# Substitutions in a nanobody against a Bacteroidaceae deaminase

An arginine sits on a helix of the target, a Bacteroidaceae deaminase, with an aspartate, a glycine and leucines nearby. The binder is a 117-residue nanobody aimed at this surface. All structures and binding effects here are predicted from modelled interfaces, and none is measured.

Target sequence: MARVQVFAVLSLDGCLSEKKGDACWALRPESYDIGKLFDVADYELTPVYPTSRLAENKSESLFLIEATHDTTDYINGLMRLQLIDEIILYTVPFIAGTGCHLFKANLPTSNWNLVEKKEYNGGILRTIYRKKNIQE

Starting nanobody: QVQLQESGGGLVQAGGSLRLSCKASGITLSEFMLTWYRQAPGKERELVALIFTNGEALTVDSVKGRFTISRDNVQNTVYLEMNNLKPEDTAVYYCNAIRDSYDLDYWGQGTQVTVSS

Numbering is sequential along each chain and follows no antibody scheme. Each step alters the reference, the best design so far, and is compared with it.

## L58M

The predicted call on L58M is enhanced binding. In the binder's CDR2, methionine packs against target Thr51, Ser52 and Leu81, just as leucine does. The contacts leave the gain unexplained, although a flexible, unbranched chain may fit better. This variant becomes the reference.

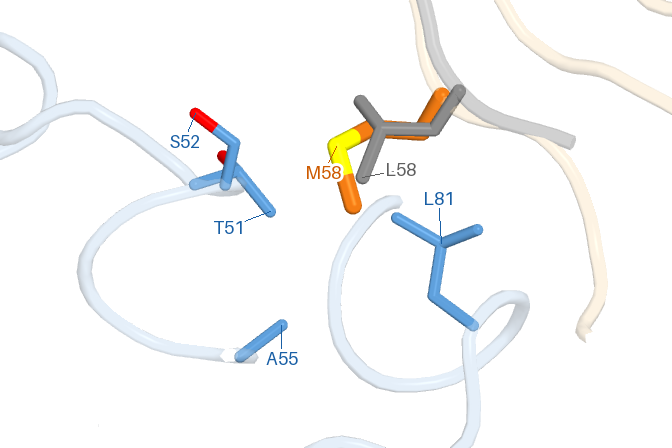
L58M beside target Thr51, Ser52 and Leu81, with the old side chain gray, the new one orange and target residues blue. Throughout, dashed lines are the polar contacts of just the one model drawn; the text counts only contacts that most of the models share.

## M58V

For the M58V variant, binding probably deteriorates. Valine keeps target Leu81 but appears too short to reach Thr51 and Ser52. Binder Tyr37 and Asn96 also lose their hydrogen bonds to target Asn106. Met58 stays.

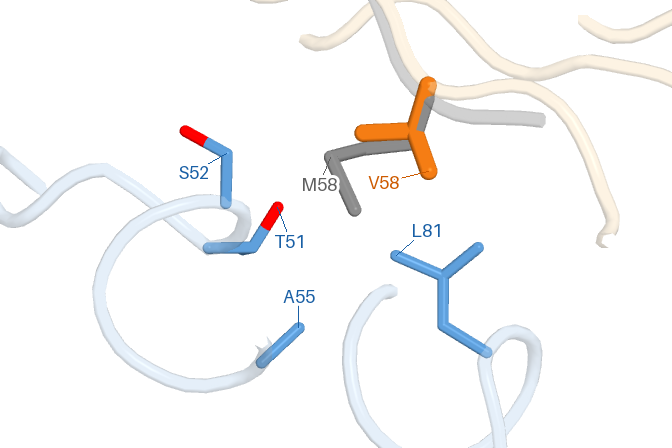
M58V with target Thr51, Ser52, Ala55 and Leu81.

## M33E

With M33E, the predicted strength of binding persists at about the same level. This CDR1 position trades packing on target Gly77 for a salt bridge to Arg80. Binder Ile98 gains contact with target Ala105, while binder Tyr37 loses its bond to the Asn106 backbone. These changes may cancel, and the reference stands.

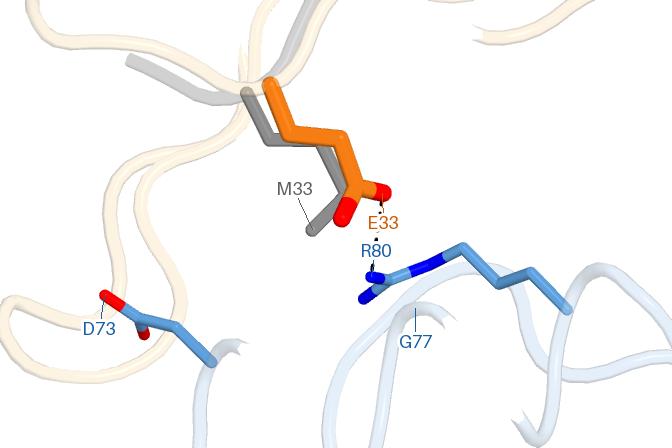
M33E with target Asp73, Gly77 and Arg80.

## L50Q

In short, L50Q likely binds far worse. Like leucine, glutamine at this CDR2 position packs on target Leu81, and it adds a hydrogen bond to the Gly77 backbone. However, binder Tyr37 and Glu56 lose bonds to target Asn106 and Thr51, respectively. A polar amide may be costly against this nonpolar patch, and Leu50 is retained.

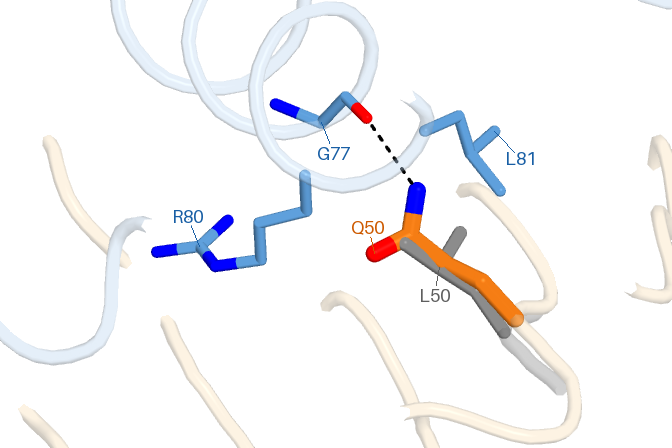
L50Q with target Gly77, Arg80 and Leu81.

## F52D

Under F52D, modelled binding is far worse. The CDR2 phenylalanine covers target Thr51, Gly77 and Leu81, whereas aspartate only grazes Thr51. Binder Glu56 also loses bonds to target Thr51 and Ser52, although binder Asn54 gains one to the Pro47 backbone. Replacing a broad nonpolar face with a small charge plausibly explains the loss. Phe52 stays.

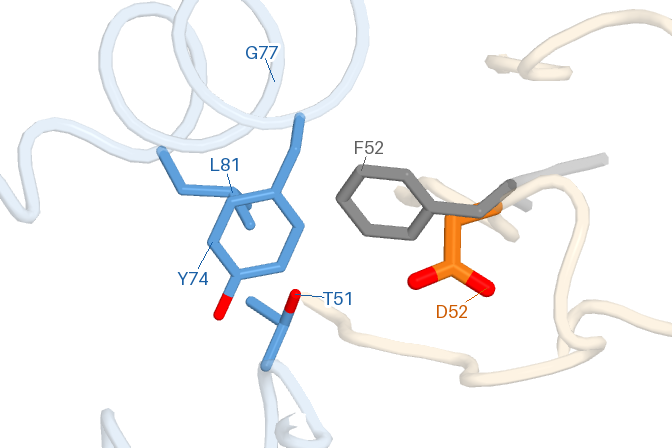
F52D with target Thr51, Tyr74, Gly77 and Leu81.

## E56N

Binding under E56N is predicted to improve. Glutamate in CDR2 packs on target Pro50 and Thr51 and bonds to Thr51 and Ser52. Asparagine instead bonds to the backbone of Pro47 and Tyr49, suggesting that a short, neutral amide suits this loop.

Binder Asn54 also bonds to target Pro47, and binder Met33 and Leu50 gain packing on Arg80 and Gly77, respectively. Although binder Tyr37 and Asn96 lose their bonds to target Asn106, this variant becomes the reference.

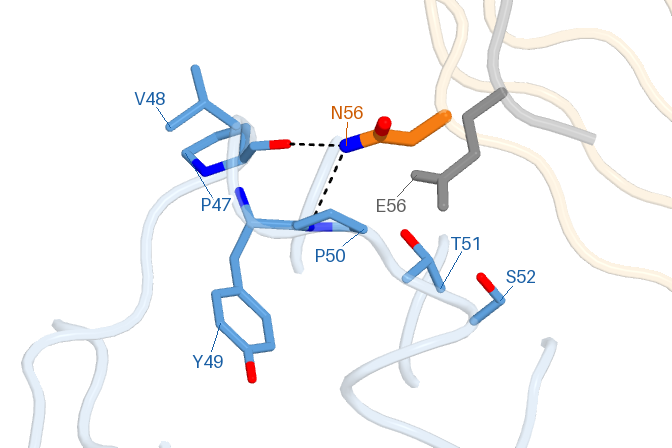
E56N along the target stretch from Pro47 to Ser52.

## L50I

The predicted call on L50I is reduced binding. Isoleucine keeps leucine's contacts with target Gly77 and Leu81, and binder Met58 gains Leu83. However, binder Met33 leaves target Arg80, and binder Asn56 loses its bond to Pro47. Branching nearer the backbone may disturb the surrounding fit, so hydrophobicity alone seems insufficient. Leu50 remains.

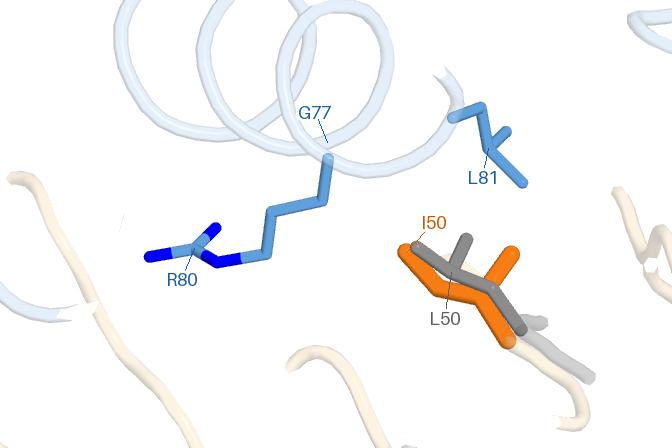
L50I with target Gly77, Arg80 and Leu81.

## N56W

For the N56W variant, binding probably deteriorates sharply. No reliable pose emerges, so the new contacts are unknown. A bulky indole may be unable to reproduce asparagine's bonds to the backbone of target Pro47 and Tyr49. The reference is unchanged.

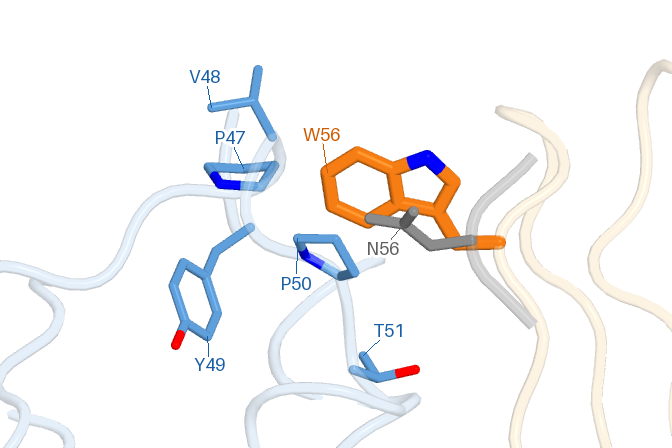
N56W with target residues Pro47 through Thr51.

## S101E

With S101E, the computed strength of binding holds roughly steady. This CDR3 position keeps its backbone bond to target Asp73 but loses the side-chain bond, and the new carboxylate lies near the like-charged Asp70. Binder Met33 also loses contact with target Arg80. The backbone bond may matter most here. The substitution is not kept.

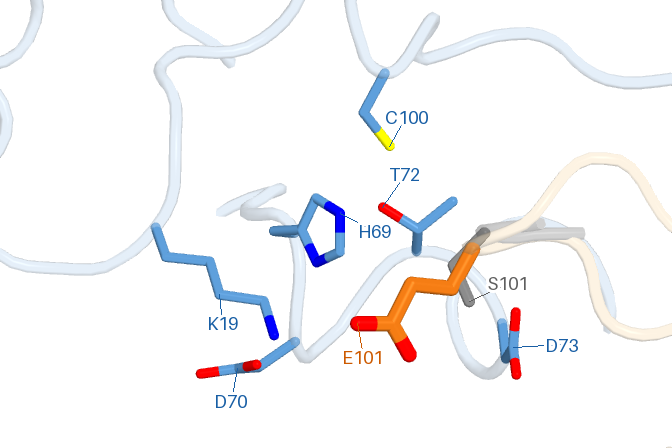
S101E with target His69, Asp70, Thr72 and Asp73.

## N54T

For N54T, the likely result is little change in binding. Threonine in CDR2 packs on target Pro47, replacing asparagine's hydrogen bond to that residue's backbone. Either contact appears adequate, and Asn54 stays.

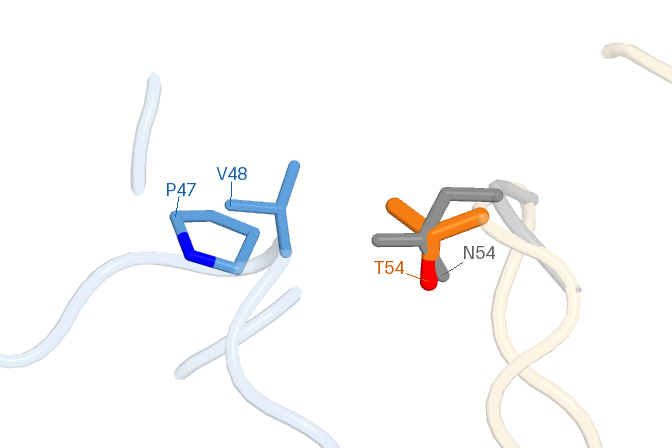
N54T with target Pro47 and Val48.

## D103F

Under D103F, predicted binding is far worse. The CDR3 aspartate forms a salt bridge with target Lys104, whereas phenylalanine finds no stable partner. Binder Phe52 also loses target Leu81, while binder Asn56 gains Pro50. The charge pair appears important, and Asp103 is retained.

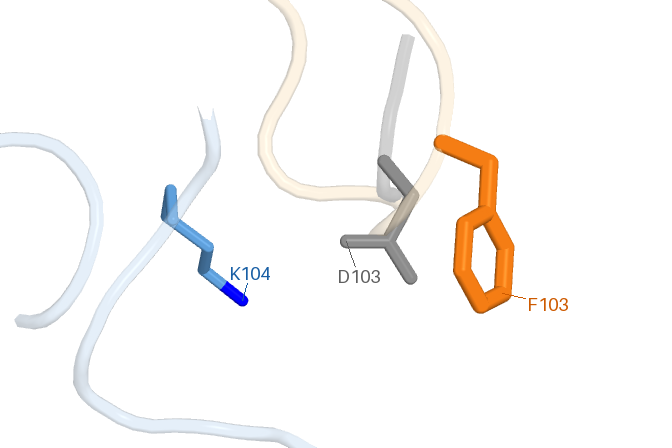
D103F with target Lys104.

## F52W and D100E

Binding under F52W with D100E is predicted to be severely impaired. Tryptophan keeps the CDR2 ring's packing on target Thr51, Tyr74, Gly77 and Leu81, adding Leu78 and bonds to the Asp73 and Tyr74 backbone. In CDR3, glutamate preserves the salt bridge to target Arg80 and gains a bond to Asn76, but stops packing on Asp73.

Binder Tyr37 gains a bond to target Arg80, while binder Met33 leaves that residue and binder Ser101 loses its side-chain bond to Asp73. The contacts do not explain so large a drop, and neither substitution can be singled out. Both are discarded.

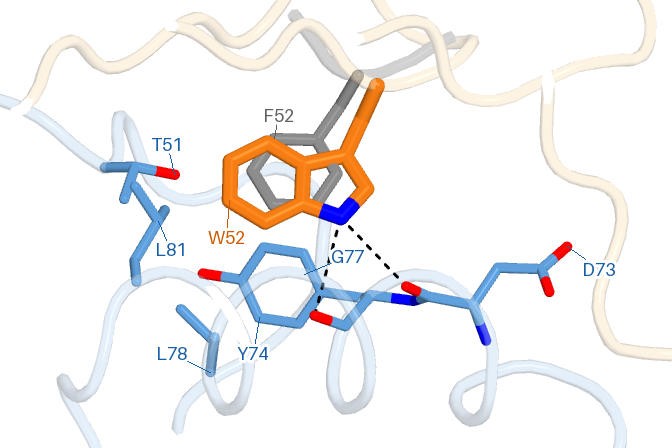
F52W with target Thr51, Asp73, Tyr74, Gly77, Leu78 and Leu81.

## D100W

The predicted call on D100W is greatly reduced binding, with no dependable pose. Binder Asp100 pairs with target Arg80, packs on Asp73, Asn76 and Lys104, and bonds through its backbone to Asp73 and Lys104. Tryptophan removes the charge and probably crowds this junction. Asp100 stays.

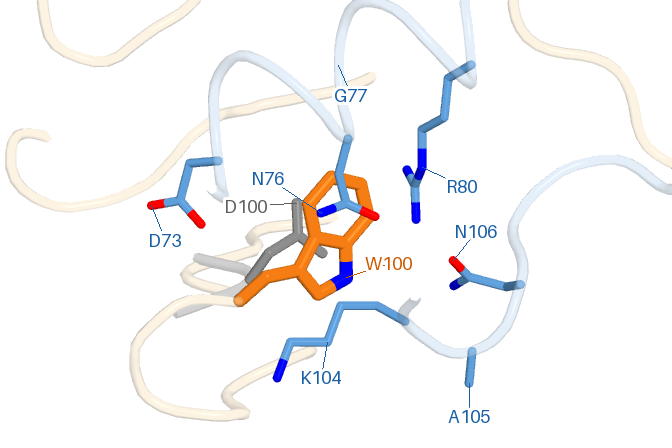
D100W with target Asp73, Asn76, Arg80 and Lys104.

## R99P and D105Q

For the variant with R99P and D105Q, binding probably deteriorates steeply. In the reference CDR3, Arg99 only brushes target Asp73, and Asp105 bonds to target Asn106. The variant cannot be placed reliably. Proline could distort the loop, or glutamine could be too long, but their effects are not separated. Neither is kept.

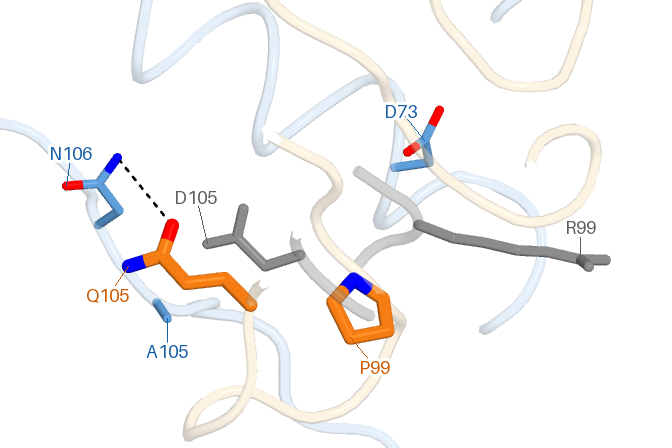
R99P and D105Q with target Asp73, Ala105 and Asn106.

## A57S and S101Y

With A57S and S101Y, the expected strength of binding is about the same. Position 57 in CDR2 remains in marginal contact with target Thr51 and Ser52. In CDR3, tyrosine keeps the backbone bond to target Asp73 and exchanges serine's side-chain bond for one to His69, packing on His69 and Cys100. Binder Met58 gains target Leu83. The added contacts bring no clear benefit, and the reference stands.

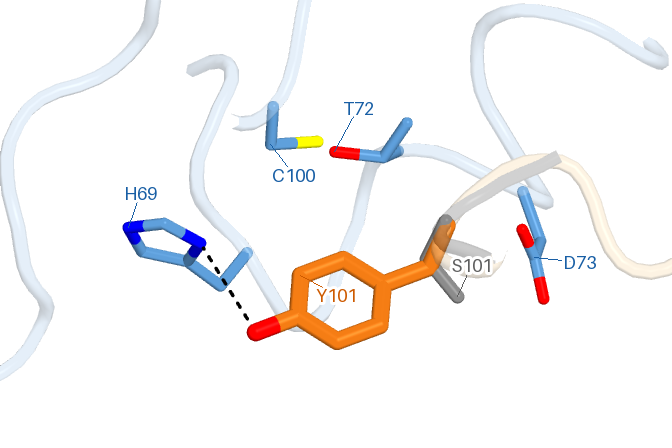
S101Y with target His69, Thr72, Asp73 and Cys100.

## N56Y

In brief, N56Y likely binds far worse. As with tryptophan, no trustworthy pose emerges. The result suggests that a large ring cannot replace the compact amide bonded to the backbone of target Pro47 and Tyr49. Asn56 remains.

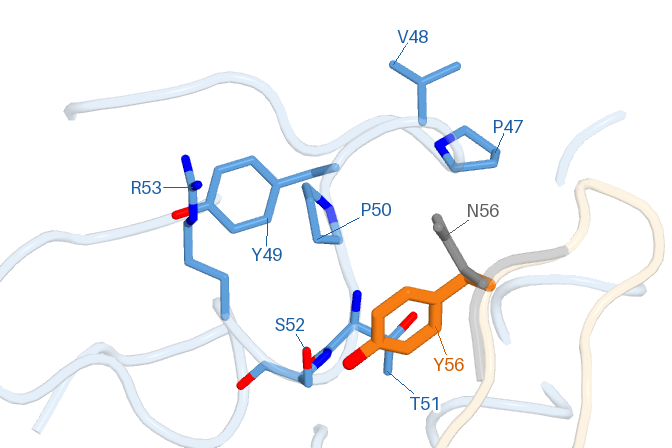
N56Y laid onto the earlier design's pose, with target residues Pro47 through Arg53.

## M33E and D105N

Under M33E with D105N, predicted binding is better. Glu33 in CDR1 replaces packing on target Gly77 and Arg80 with a salt bridge to Arg80. Asn105 in CDR3 keeps aspartate's hydrogen bond to target Asn106 without the charge. Binder Asn96 regains its bond to that residue, and binder Met58 gains target Leu83.

M33E alone makes little difference on an earlier reference, and D105N is untested alone, so the credit belongs to the pair. Both are carried forward.

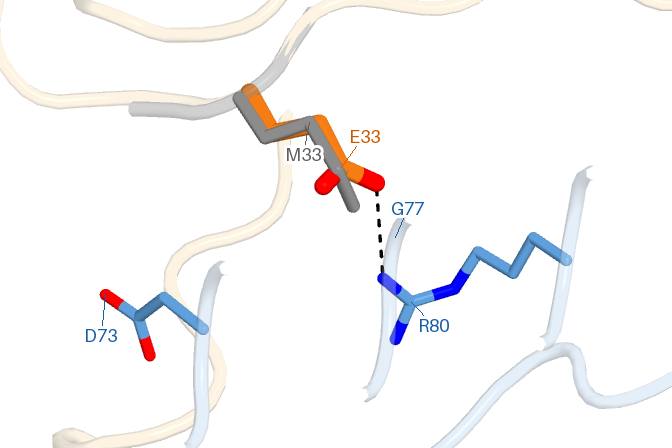
M33E with target Asp73, Gly77 and Arg80.

## The resulting design

The best design overall carries M33E, E56N, L58M and D105N. It is predicted to bind far better than the starting nanobody, and its interface is modelled with confidence.

Final nanobody: QVQLQESGGGLVQAGGSLRLSCKASGITLSEFELTWYRQAPGKERELVALIFTNGNAMTVDSVKGRFTISRDNVQNTVYLEMNNLKPEDTAVYYCNAIRDSYDLNYWGQGTQVTVSS

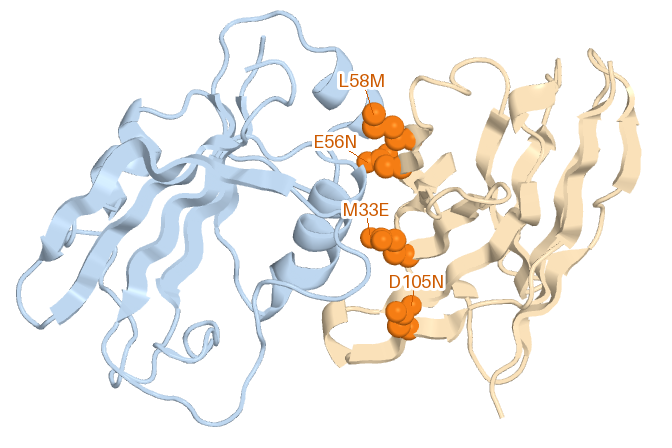
The final complex, with the target pale blue, the binder pale orange and side chains that differ from the start as orange spheres.

## What the target wants from a binder

The predictions favor nonpolar cover over target Thr51, Gly77 and Leu81, supplied by binder Leu50, Phe52 and Met58. Shape appears to matter, since leucine outperforms isoleucine at 50 and methionine outperforms leucine and valine at 58. The target loop at Pro47 and Tyr49 favors a small amide at binder position 56 that can bond to its backbone.

Target Arg80 and Lys104 favor acidic partners, namely binder Asp100 and Asp103, with Glu33 joining at Arg80 in the final design. Binder Asn96 and Asn105 provide neutral hydrogen bonds to target Asn106, although their individual value is unresolved. Binder positions 54, 57 and 101 appear tolerant of the substitutions tried.

The predictions disfavor glutamine at 50, aspartate at 52, and aromatic rings at 56, 100 or 103, as well as the pairs F52W with D100E and R99P with D105Q. Extra contacts alone do not reliably improve predicted binding.